# Mutating an antibody Fv against ThiS

The target is the thiamine biosynthesis protein ThiS from Pseudomonadota.

Target sequence: MQVLINGEAHALEAPIELAALLQQLGYRGETFAVAHNGGFVARSEYMNTQVESGDSLEIVAPVVGG

Starting Fv and initial reference, numbered sequentially along each chain: VH: QVQLVQSGAEVKKPGSSVKVSCKASGGTFRNAAVSWVRQAPGQGLEWMGWIIPRFGITNYAQKFQGRVIITADESSNTAYMELNSLKSEDTAVYYCAKLERKIKIRGGETTENIFDIWGQGTMVTVSS VL: DIVLTQTPLSLPVSLGDQASISCRSSQSLLSSDGINNLHWYLQKPGQSPKLLIYKASNRLSGVPDRFSGSGSGTDFTLKISRVEAEDLGVYFCSQNDKGGDETFGAGTKLELK

In silico complex, binder last:
């Protein structure tokens, strides 16, 4: 499956929970913000948000190392 | 390939304001945060704050709370730092900066390259 | 605010020397997830600062392996195994532990004897 992350295409093995994907990408702590298909995702909803083929993610961290 | 180009040097009188611009060339601020850091002549670095333009989220250093306004225009890829009620101790070079994080995913493995990108600096001189 | 104390403030060296720069934090920078939120910058003469090492020990892409960062909690060290001319300048540690002001150490000037 393919998703856009910050405007770049990435191949994933299968649909994945947003919380799990963020960990896989090395995003930790509370210093980043996420939009899923253009909509802001509250941190409490990361485990309830499924990322599927053709989805777009925007992930922004204001501090070093994400 | 991305560059941050800042507005030119300014000379200001005490009590006035300055607004420094920071334009991204060859890229965008859509997926980035922009930090502002200043350096008085011969001195160290002092963090002023950051903005996440995509979400309009700001964080200001306590020292500058109430005097600094950090804004951005996502459509023009330009960030701004306005400092009000200038004093002689505000004489400094003002920098904008952002981080670039390049990610590759292969078979569940993630690798990253991290680069920081800084503007050239803007000298602001406050004198009577 | 978290105060970062760098020592020494000036470090005269000869090319080829090993250099060691200390950064001590007034509060622990070790987060609950095991990450030390301490970073190292170099500002070469006449240039903007550049990040060298993030989260205590991670070198940025393109930073030579003669640079290494170590430490945890309140005590951190940047080492340069063999100083080259391009390494001269002012080194700053910084912290951005959750939610507070980011702060910098006062800097350590690495300069020729």
């Amino acid at each position: 499956m393919q998703v856009l992350i910050n405007g770049e295409a990435h191949a994933l093995e299968a649909p994945i929970e947003l919380a799990a994907l963020l960990q896989q990408l090395g995003y930790r702590g509370e210093t980043f913000a996420v939009a899923h298909n253009g909509g802001f995702v509250a941190r409490s909803e990361y485990m309830n948000t499924q990322v599927e083929s053709g989805d777009s993610l925007e992930i922004v961290a204001p501090v070093v190392g994400g | 390939q991305v560059q941050l180009v800042q507005s030119g040097a300014e000379v200001k009188k005490p009590g006035s304001s300055v607004k420094v611009s920071c334009k991204a060339s060859g890229g965008t601020f859509r997926n980035a945060a922009v930090s502002w850091v200043r350096q008085a002549p011969g001195q160290g670095l002092e963090w002023m704050g950051w903005i996440i333009p995509r979400f309009g989220i700001t964080n200001y250093a306590q020292k500058f709370q109430g005097r600094v306004i950090i804004t951005a225009d996502e459509s023009s890829n330009t960030a701004y730092m306005e400092l009000n009620s200038l004093k002689s101790e505000d004489t400094a070079v003002y920098y904008c900066a952002k981080l670039e994080r390049k990610i590759k995913i292969r078979g569940g493995e993630t690798t990253e390259n991290i680069f920081d990108i800084w503007g050239q600096g803007t000298m602001v001189t406050v004198s009577s | 605010d978290i105060v970062l104390t760098q020592t020494p403030l000036s470090l005269p060296v000869s090319l080829g020397d090993q250099a060691s720069i200390s950064c001590r934090s007034s509060q622990s920078l070790l987060s609950s997830d095991g990450i030390n939120n301490l970073h190292w910058y170099l500002q070469k003469p006449g240039q903007s600062p550049k990040l060298l090492i993030y989260k205590a020990s991670n070198r940025l892409s393109g930073v030579p392996d003669r640079f290494s960062g170590s430490g945890s909690g309140t005590d951190f060290t940047l080492k340069i195994s063999r100083v080259e001319a391009e390494d001269l300048g002012v080194y700053f540690c910084s912290q951005n532990d959750k939610g507070g002001d980011e702060t910098f150490g006062a800097g350590t000037k690495l300069e020729l004897k």

All structures and binding outcomes here are computed estimates, and none has been measured.

## VH Arg101 to Tyr

VH Arg101, in CDR-H3, hydrogen-bonds to the target's Leu25 backbone and Tyr27, also packing against the latter. With Tyr here, does the Fv bind more or less avidly?

Prediction: Much less avidly, it seems.

No reliable pose emerges. A rigid ring probably cannot reproduce arginine's flexible reach and hydrogen bonds.

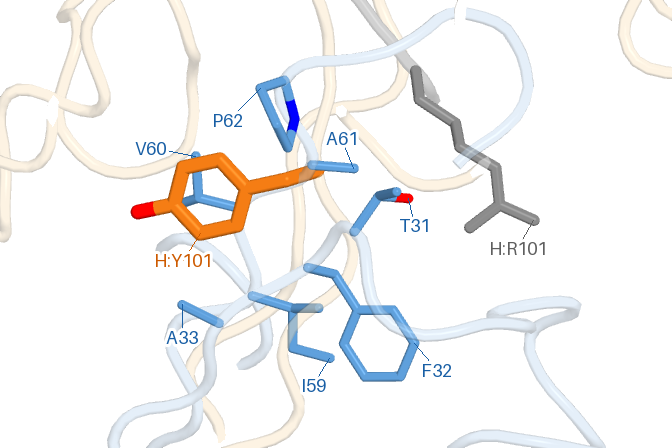
VH Arg101 to Tyr, overlaid on the reference pose near target Thr31 and Pro62, with old side chains gray, new ones orange and target residues blue. Throughout, dashed lines are the polar contacts of just the one model drawn; some don't hold up in repeat predictions, and the text doesn't count them.

## VH Gly107 to Glu, VL Tyr54 to Trp

VH Gly107 grazes target Glu13, while framework VL Tyr54 rests against target Val64. What do these mutations do to engagement?

Prediction: Probably weaker engagement.

The pose is uncertain. Repulsion from Glu13 or crowding by tryptophan could be responsible.

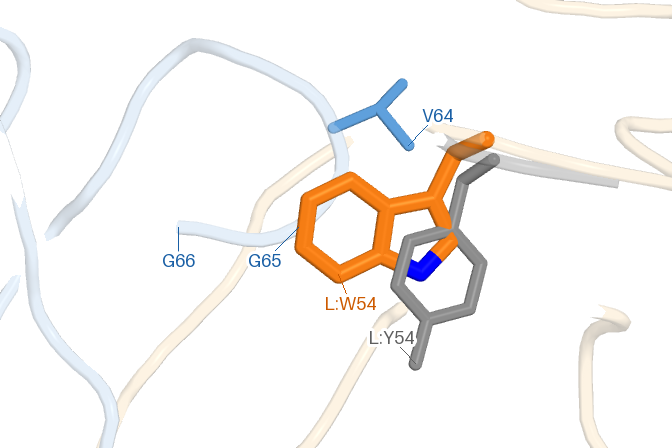
VL Tyr54 to Trp, overlaid on the reference pose beside target Val64 to Gly66.

## VH Asn31 to Ile, VH Arg54 to Asn

VH Asn31 touches target Asn6. VH Arg54 bonds to the target's Gly38 backbone and salt-bridges Glu58. Does replacing both disrupt association?

Prediction: Yes, association is disrupted.

The mutant cannot be placed confidently. Losing the salt bridge is a plausible, unisolated cause.

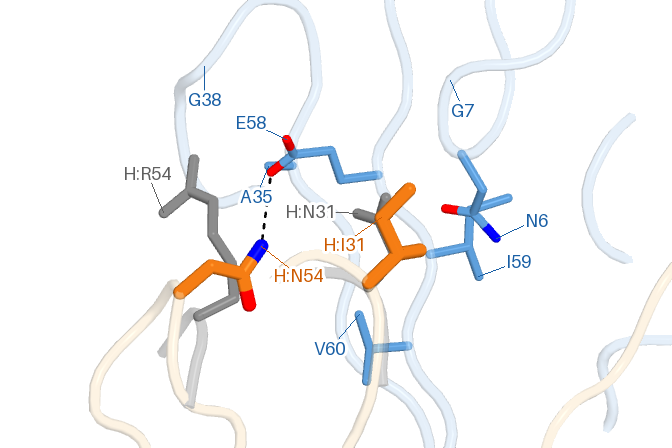
VH Asn31 to Ile and Arg54 to Asn near target Asn6, Gly38 and Glu58.

## VL Asn37 to Tyr, VL Lys98 to Glu

VL Asn37 has no stable contact, and VL Lys98 only brushes target Glu30. How does this pair change binding?

Prediction: It boosts binding.

VL Tyr37 packs against target Arg28 and Gly65. VL Glu98 meets Arg28 and forms a backbone hydrogen bond with Glu30. Either the added surface or the charge reversal may help. This mutant becomes the reference.

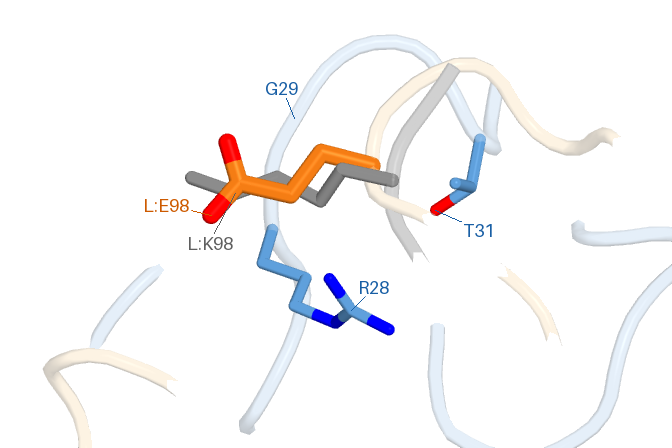
VL Lys98 to Glu near target Arg28, Gly29 and Thr31, with the old binder overlaid on the new pose.

## VH Asn31 to His, VL Asn96 to Asp

VH Asn31 now touches target Glu58. VL Asn96 contacts target Val63 and hydrogen-bonds with Arg28 and Val64. Would this mutant improve on the reference?

Prediction: Yes, an improvement.

VH His31 hydrogen-bonds to Glu58 and reaches Asn6. VL Asp96 adds a salt bridge to Arg28 and shifts a hydrogen bond from Val64 to Gly65. Both plausibly complement target charges, and both are kept.

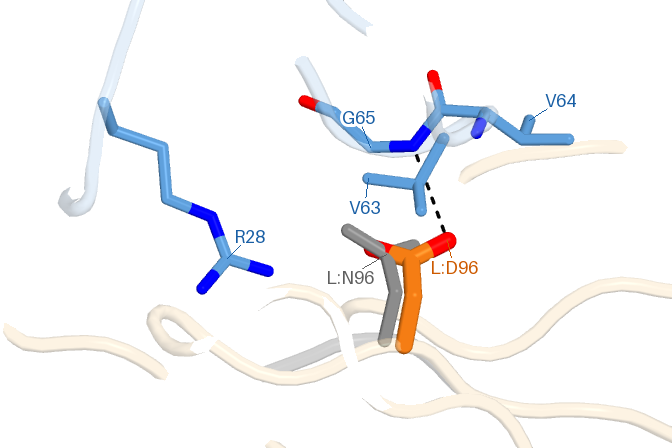
VL Asn96 to Asp beside target Arg28 and Val63 to Gly65.

## VH Phe115 to Glu

VH Phe115, in CDR-H3, makes no lasting target contact. With Glu here, is binding more or less avid?

Prediction: More avid, apparently.

The glutamate makes none either, and two polar interactions disappear elsewhere, so contacts do not explain the gain. The mutation carries forward.

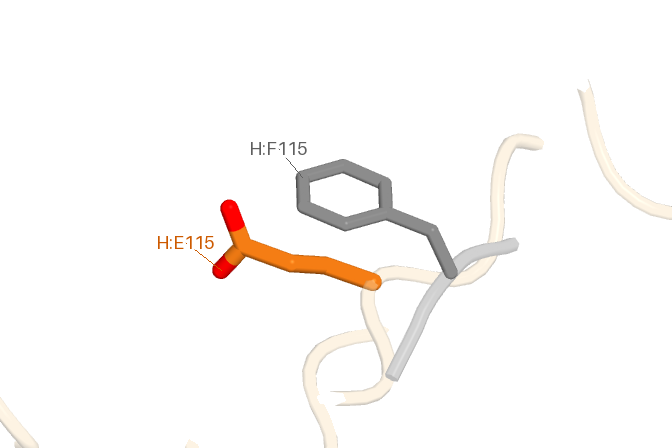
VH Phe115 to Glu, with no target residue close enough to draw.

## VH Phe55 to Tyr, VH Ile105 to Thr

VH Phe55, in CDR-H2, covers target Ala33, Val34, Ala35 and Phe40. VH Ile105 packs against target His10 and Leu25. What happens to engagement?

Prediction: Probably far weaker engagement.

The tyrosine loses Val34, and the threonine scarcely reaches its partners. Both add hydroxyls where nonpolar packing seems preferred.

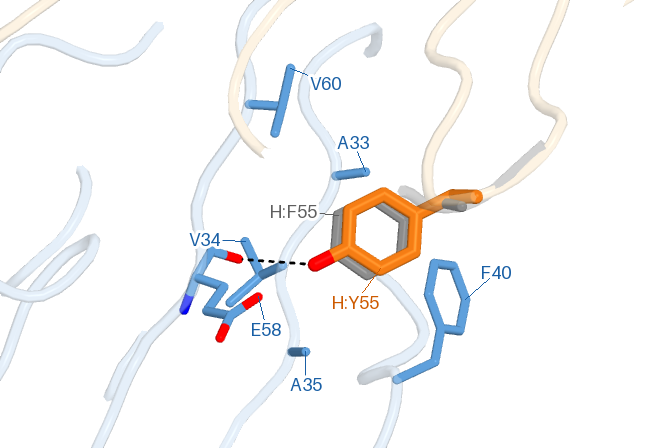
VH Phe55 to Tyr among target Ala33 to Ala35 and Phe40.

## VH Ala33 to Gly, VL Glu98 to Lys

VH Ala33 sits against target Pro62. VL Glu98 contacts target Arg28, Gly29 and Glu30. Do these mutations disrupt association?

Prediction: No, association is promoted.

VH Gly33 only skims the target and VL Lys98 loses contact, but VH His31, Trp50 and Arg54 gain packing. Removing a methyl may let them settle closer, though neither mutation is tested alone. This is the new reference.

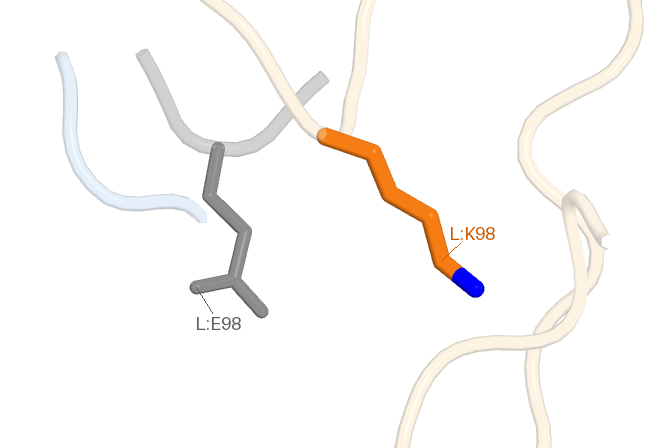
VL Glu98 to Lys, with the old binder overlaid on the new pose and no target residue close enough to draw.

## VH Arg30 to Asn, VH Phe55 to Tyr

VH Arg30 salt-bridges target Glu58, and VH Phe55's patch now includes target Val60. How does mutating both change binding?

Prediction: It erodes binding severely.

The asparagine loses contact. The tyrosine hydrogen-bonds to Glu58 but gives up Val34, Ala35 and Val60, apparently too little return for the lost packing and salt bridge.

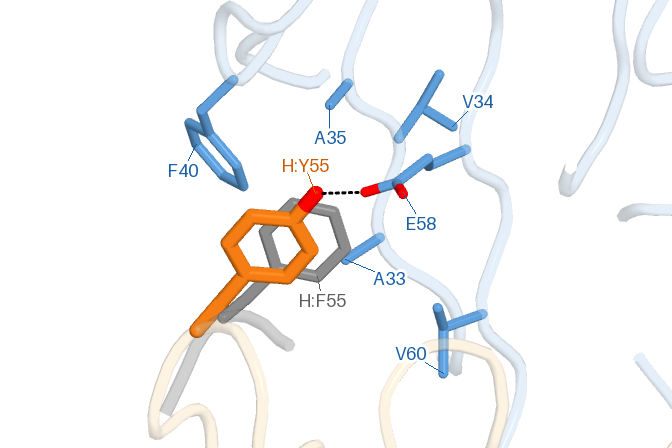
VH Phe55 to Tyr near target Ala33, Phe40 and Glu58.

## VH Leu99 to Tyr

VH Leu99, in CDR-H3, leans on target Val63 and Val64. Would Tyr make a better binder?

Prediction: No, it is a lateral change.

The ring also reaches Ala61 and Pro62, so there seems to be room but little to gain. Leucine stays.

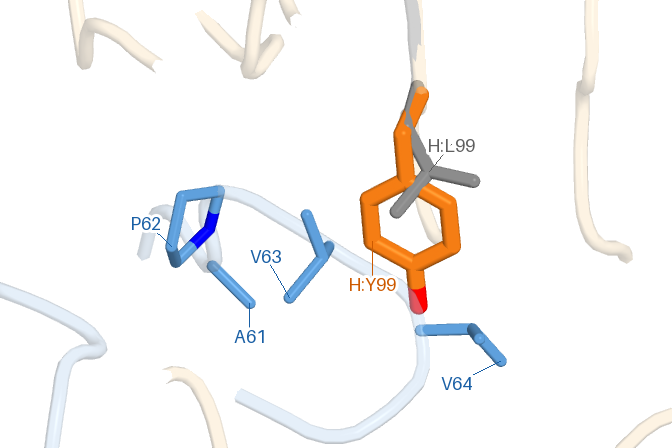
VH Leu99 to Tyr along target Ala61 to Val64.

## VL Asp33 to Gln

VL Asp33, in CDR-L1, lies against target Arg28. With Gln, is binding more or less avid?

Prediction: Apparently neither; binding looks unchanged.

Glutamine adds hydrogen bonds to target Gln23 and the Arg28 backbone, perhaps just offsetting the lost charge. Aspartate stays.

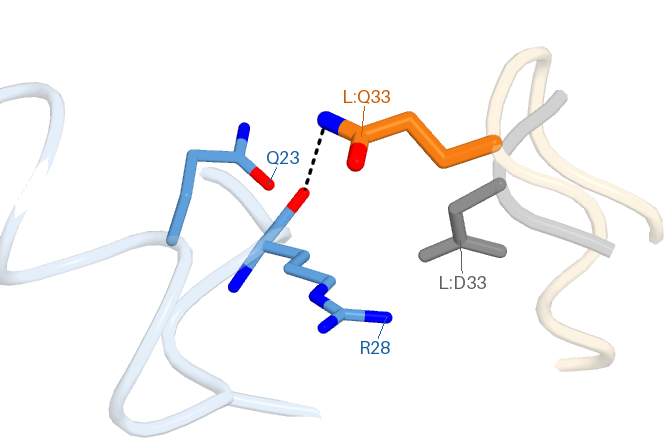
VL Asp33 to Gln beside target Gln23 and Arg28.

## VH Ile103 to Met

VH Ile103 packs against target Leu25 and Tyr27, and its backbone bonds to His10. What does Met do to engagement?

Prediction: Probably weaker engagement.

Those contacts persist, but VH Arg101 loses its bond to Leu25. Isoleucine's branching may hold CDR-H3 in a better shape.

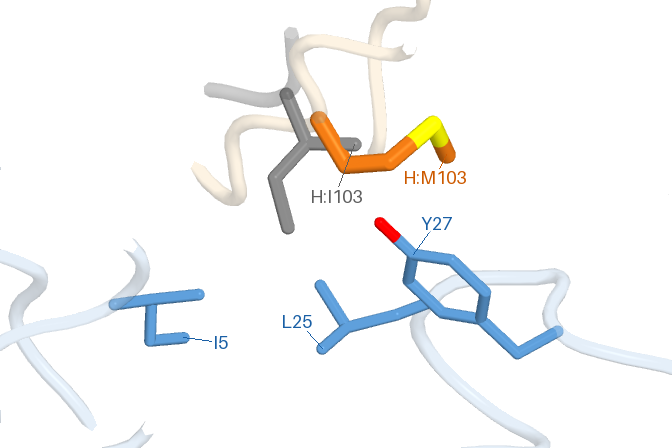
VH Ile103 to Met among target Ile5, Leu25 and Tyr27.

## VH Gly33 to Asp, VH Phe55 to Trp

VH Gly33 skims target Val60 to Pro62, while VH Phe55 fills its nonpolar patch. Does enlarging both disrupt association?

Prediction: Yes, severely.

The aspartate presses against Pro62. The tryptophan adds Glu58 contact and a bond to the Val60 backbone, but VH Trp50 and Leu99 lose Val63. A buried charge or excess bulk could be responsible.

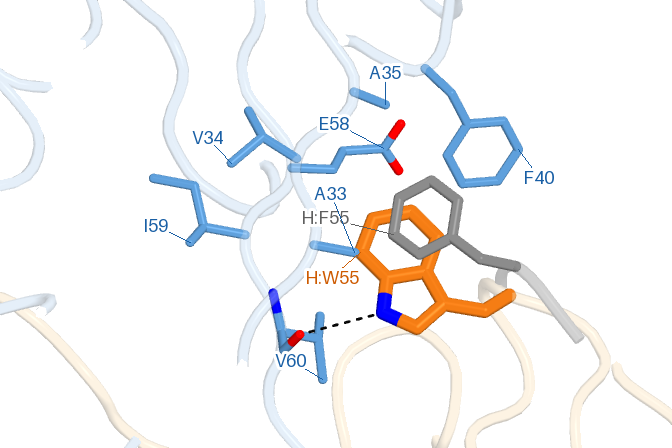
VH Phe55 to Trp near target Ala33 to Ala35, Phe40, Glu58 and Val60.

## VH Phe55 to Leu

VH Phe55 spans target Ala33 to Ala35, Phe40 and Val60. How does Leu alone change binding?

Prediction: It erodes binding sharply.

Of these partners, only Ala33 remains. Hydrophobicity seems insufficient without the ring's broad, flat face.

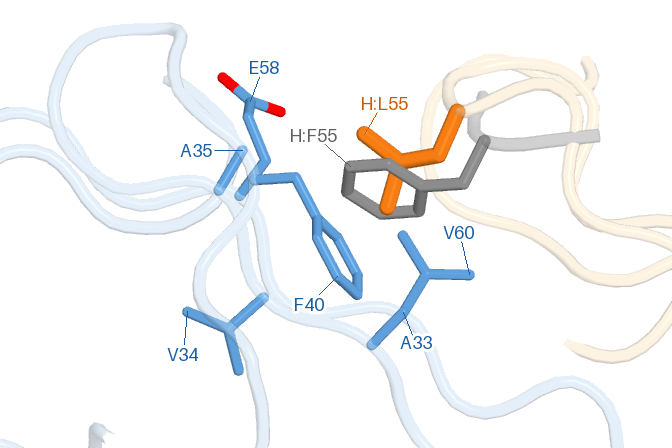
VH Phe55 to Leu near target Ala33, Phe40 and Val60.

## VH Arg54 to Glu

VH Arg54, in CDR-H2, packs against and salt-bridges target Glu58. Would Glu improve on the reference?

Prediction: No, a major setback.

Two negative charges now sit together, and VH His31 loses packing on Glu58 and Val60. Repulsion likely replaces attraction.

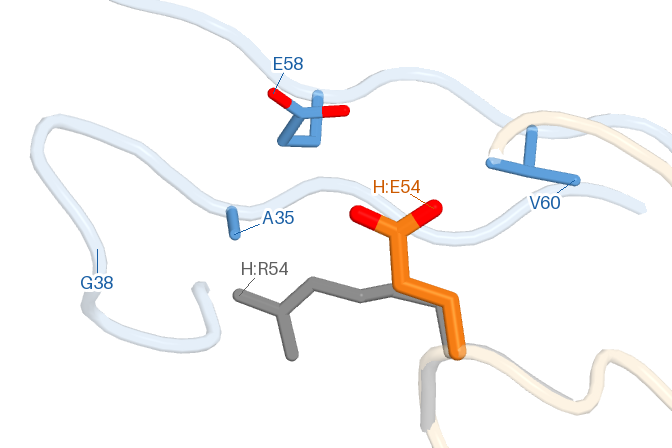
VH Arg54 to Glu beside target Glu58.

## VH Leu99 to Trp, VH Ile103 to Leu

VH Leu99 touches target Val63 and Val64; VH Ile103 touches target His10, Leu25 and Tyr27. Is this mutant more or less avid?

Prediction: Less avid, it seems.

Unchanged contacts leave this unexplained. Leucine, like methionine, lacks isoleucine's branch near the backbone, but the tryptophan could also be at fault.

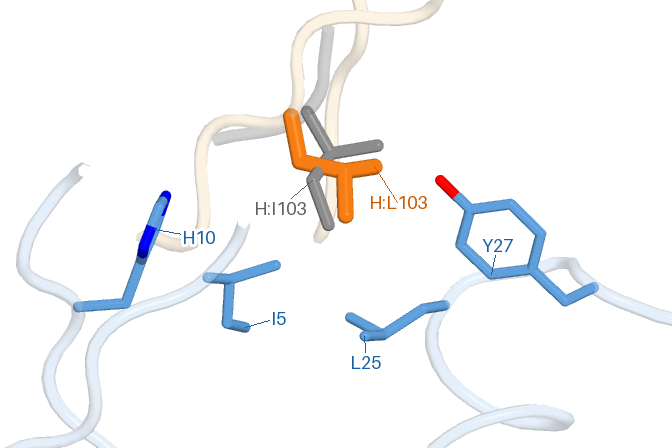
VH Ile103 to Leu among target Ile5, His10, Leu25 and Tyr27.

## VL Asp33 to Leu, VL Asp96 to Thr

VL Asp33 touches target Arg28. VL Asp96 contacts target Val63 and bonds to the Val64 and Gly65 backbone. What follows for engagement?

Prediction: Probably weaker engagement.

The leucine still meets Arg28, but the threonine drops the Gly65 bond. That loss, or removing two acids near Arg28, may explain the decline.

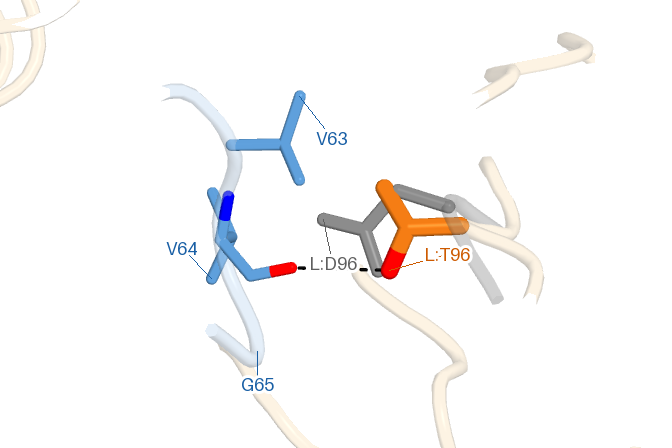
VL Asp96 to Thr beside target Val63 to Gly65.

## VH Phe55 to Met, VH Ile105 to Pro

VH Phe55 covers the patch around target Phe40, and VH Ile105 rests on target His10 and Leu25. Do these mutations disrupt association?

Prediction: Yes, badly.

No dependable pose is found. Methionine lacks the ring, and proline may distort CDR-H3.

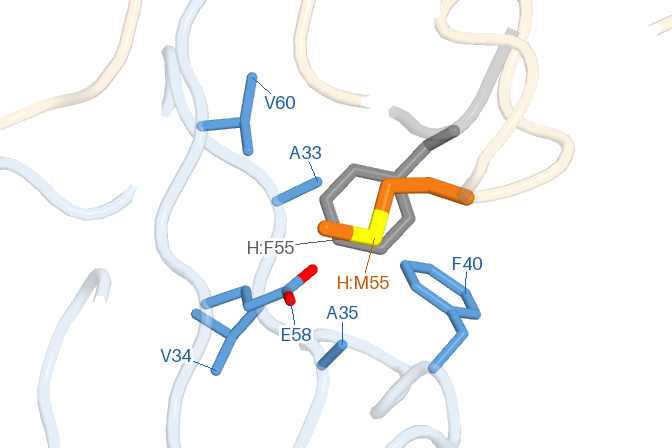
VH Phe55 to Met near target Ala33 to Ala35, Phe40 and Val60.

## What ThiS wants from a binder

The best design carries VH Asn31 to His, Ala33 to Gly and Phe115 to Glu, with VL Asn37 to Tyr and Asn96 to Asp. It has a confidently modelled interface and is predicted to bind far better than the start.

Final sequence: VH: QVQLVQSGAEVKKPGSSVKVSCKASGGTFRHAGVSWVRQAPGQGLEWMGWIIPRFGITNYAQKFQGRVIITADESSNTAYMELNSLKSEDTAVYYCAKLERKIKIRGGETTENIEDIWGQGTMVTVSS VL: DIVLTQTPLSLPVSLGDQASISCRSSQSLLSSDGINYLHWYLQKPGQSPKLLIYKASNRLSGVPDRFSGSGSGTDFTLKISRVEAEDLGVYFCSQDDKGGDETFGAGTKLELK

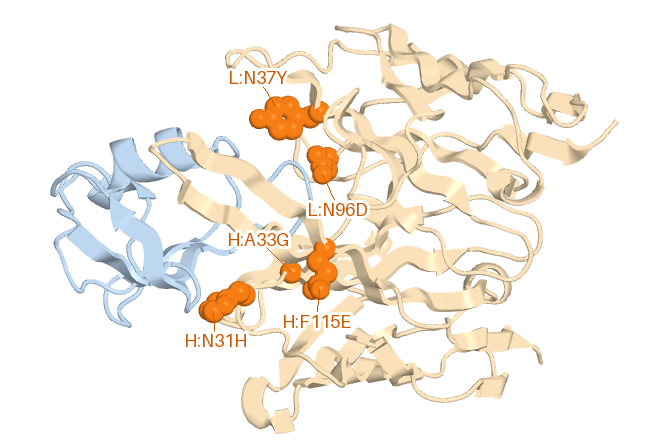
The final complex, target pale blue and binder pale orange, with side chains that differ from the start as orange spheres.

The predictions favor phenylalanine at VH 55, over the target's nonpolar patch around Phe40, and positive or hydrogen-bonding partners for target Glu58: VH Arg30, His31 and Arg54. Around target His10, Leu25 and Tyr27, they favor VH Arg101, Ile103 and Ile105. The target's tail, Pro62 to Gly65, suits packing from VH Trp50, VH Leu99, VL Tyr37 and VL Tyr54, with backbone hydrogen bonds to VL Asp96. The best design also keeps VH 33 small and VH 115 acidic, the latter for reasons unknown.

They disfavor an acid facing Glu58, and every tested mutant that replaces VH Phe55, Arg101 or Ile103. Extra contacts alone do not ensure better predicted binding.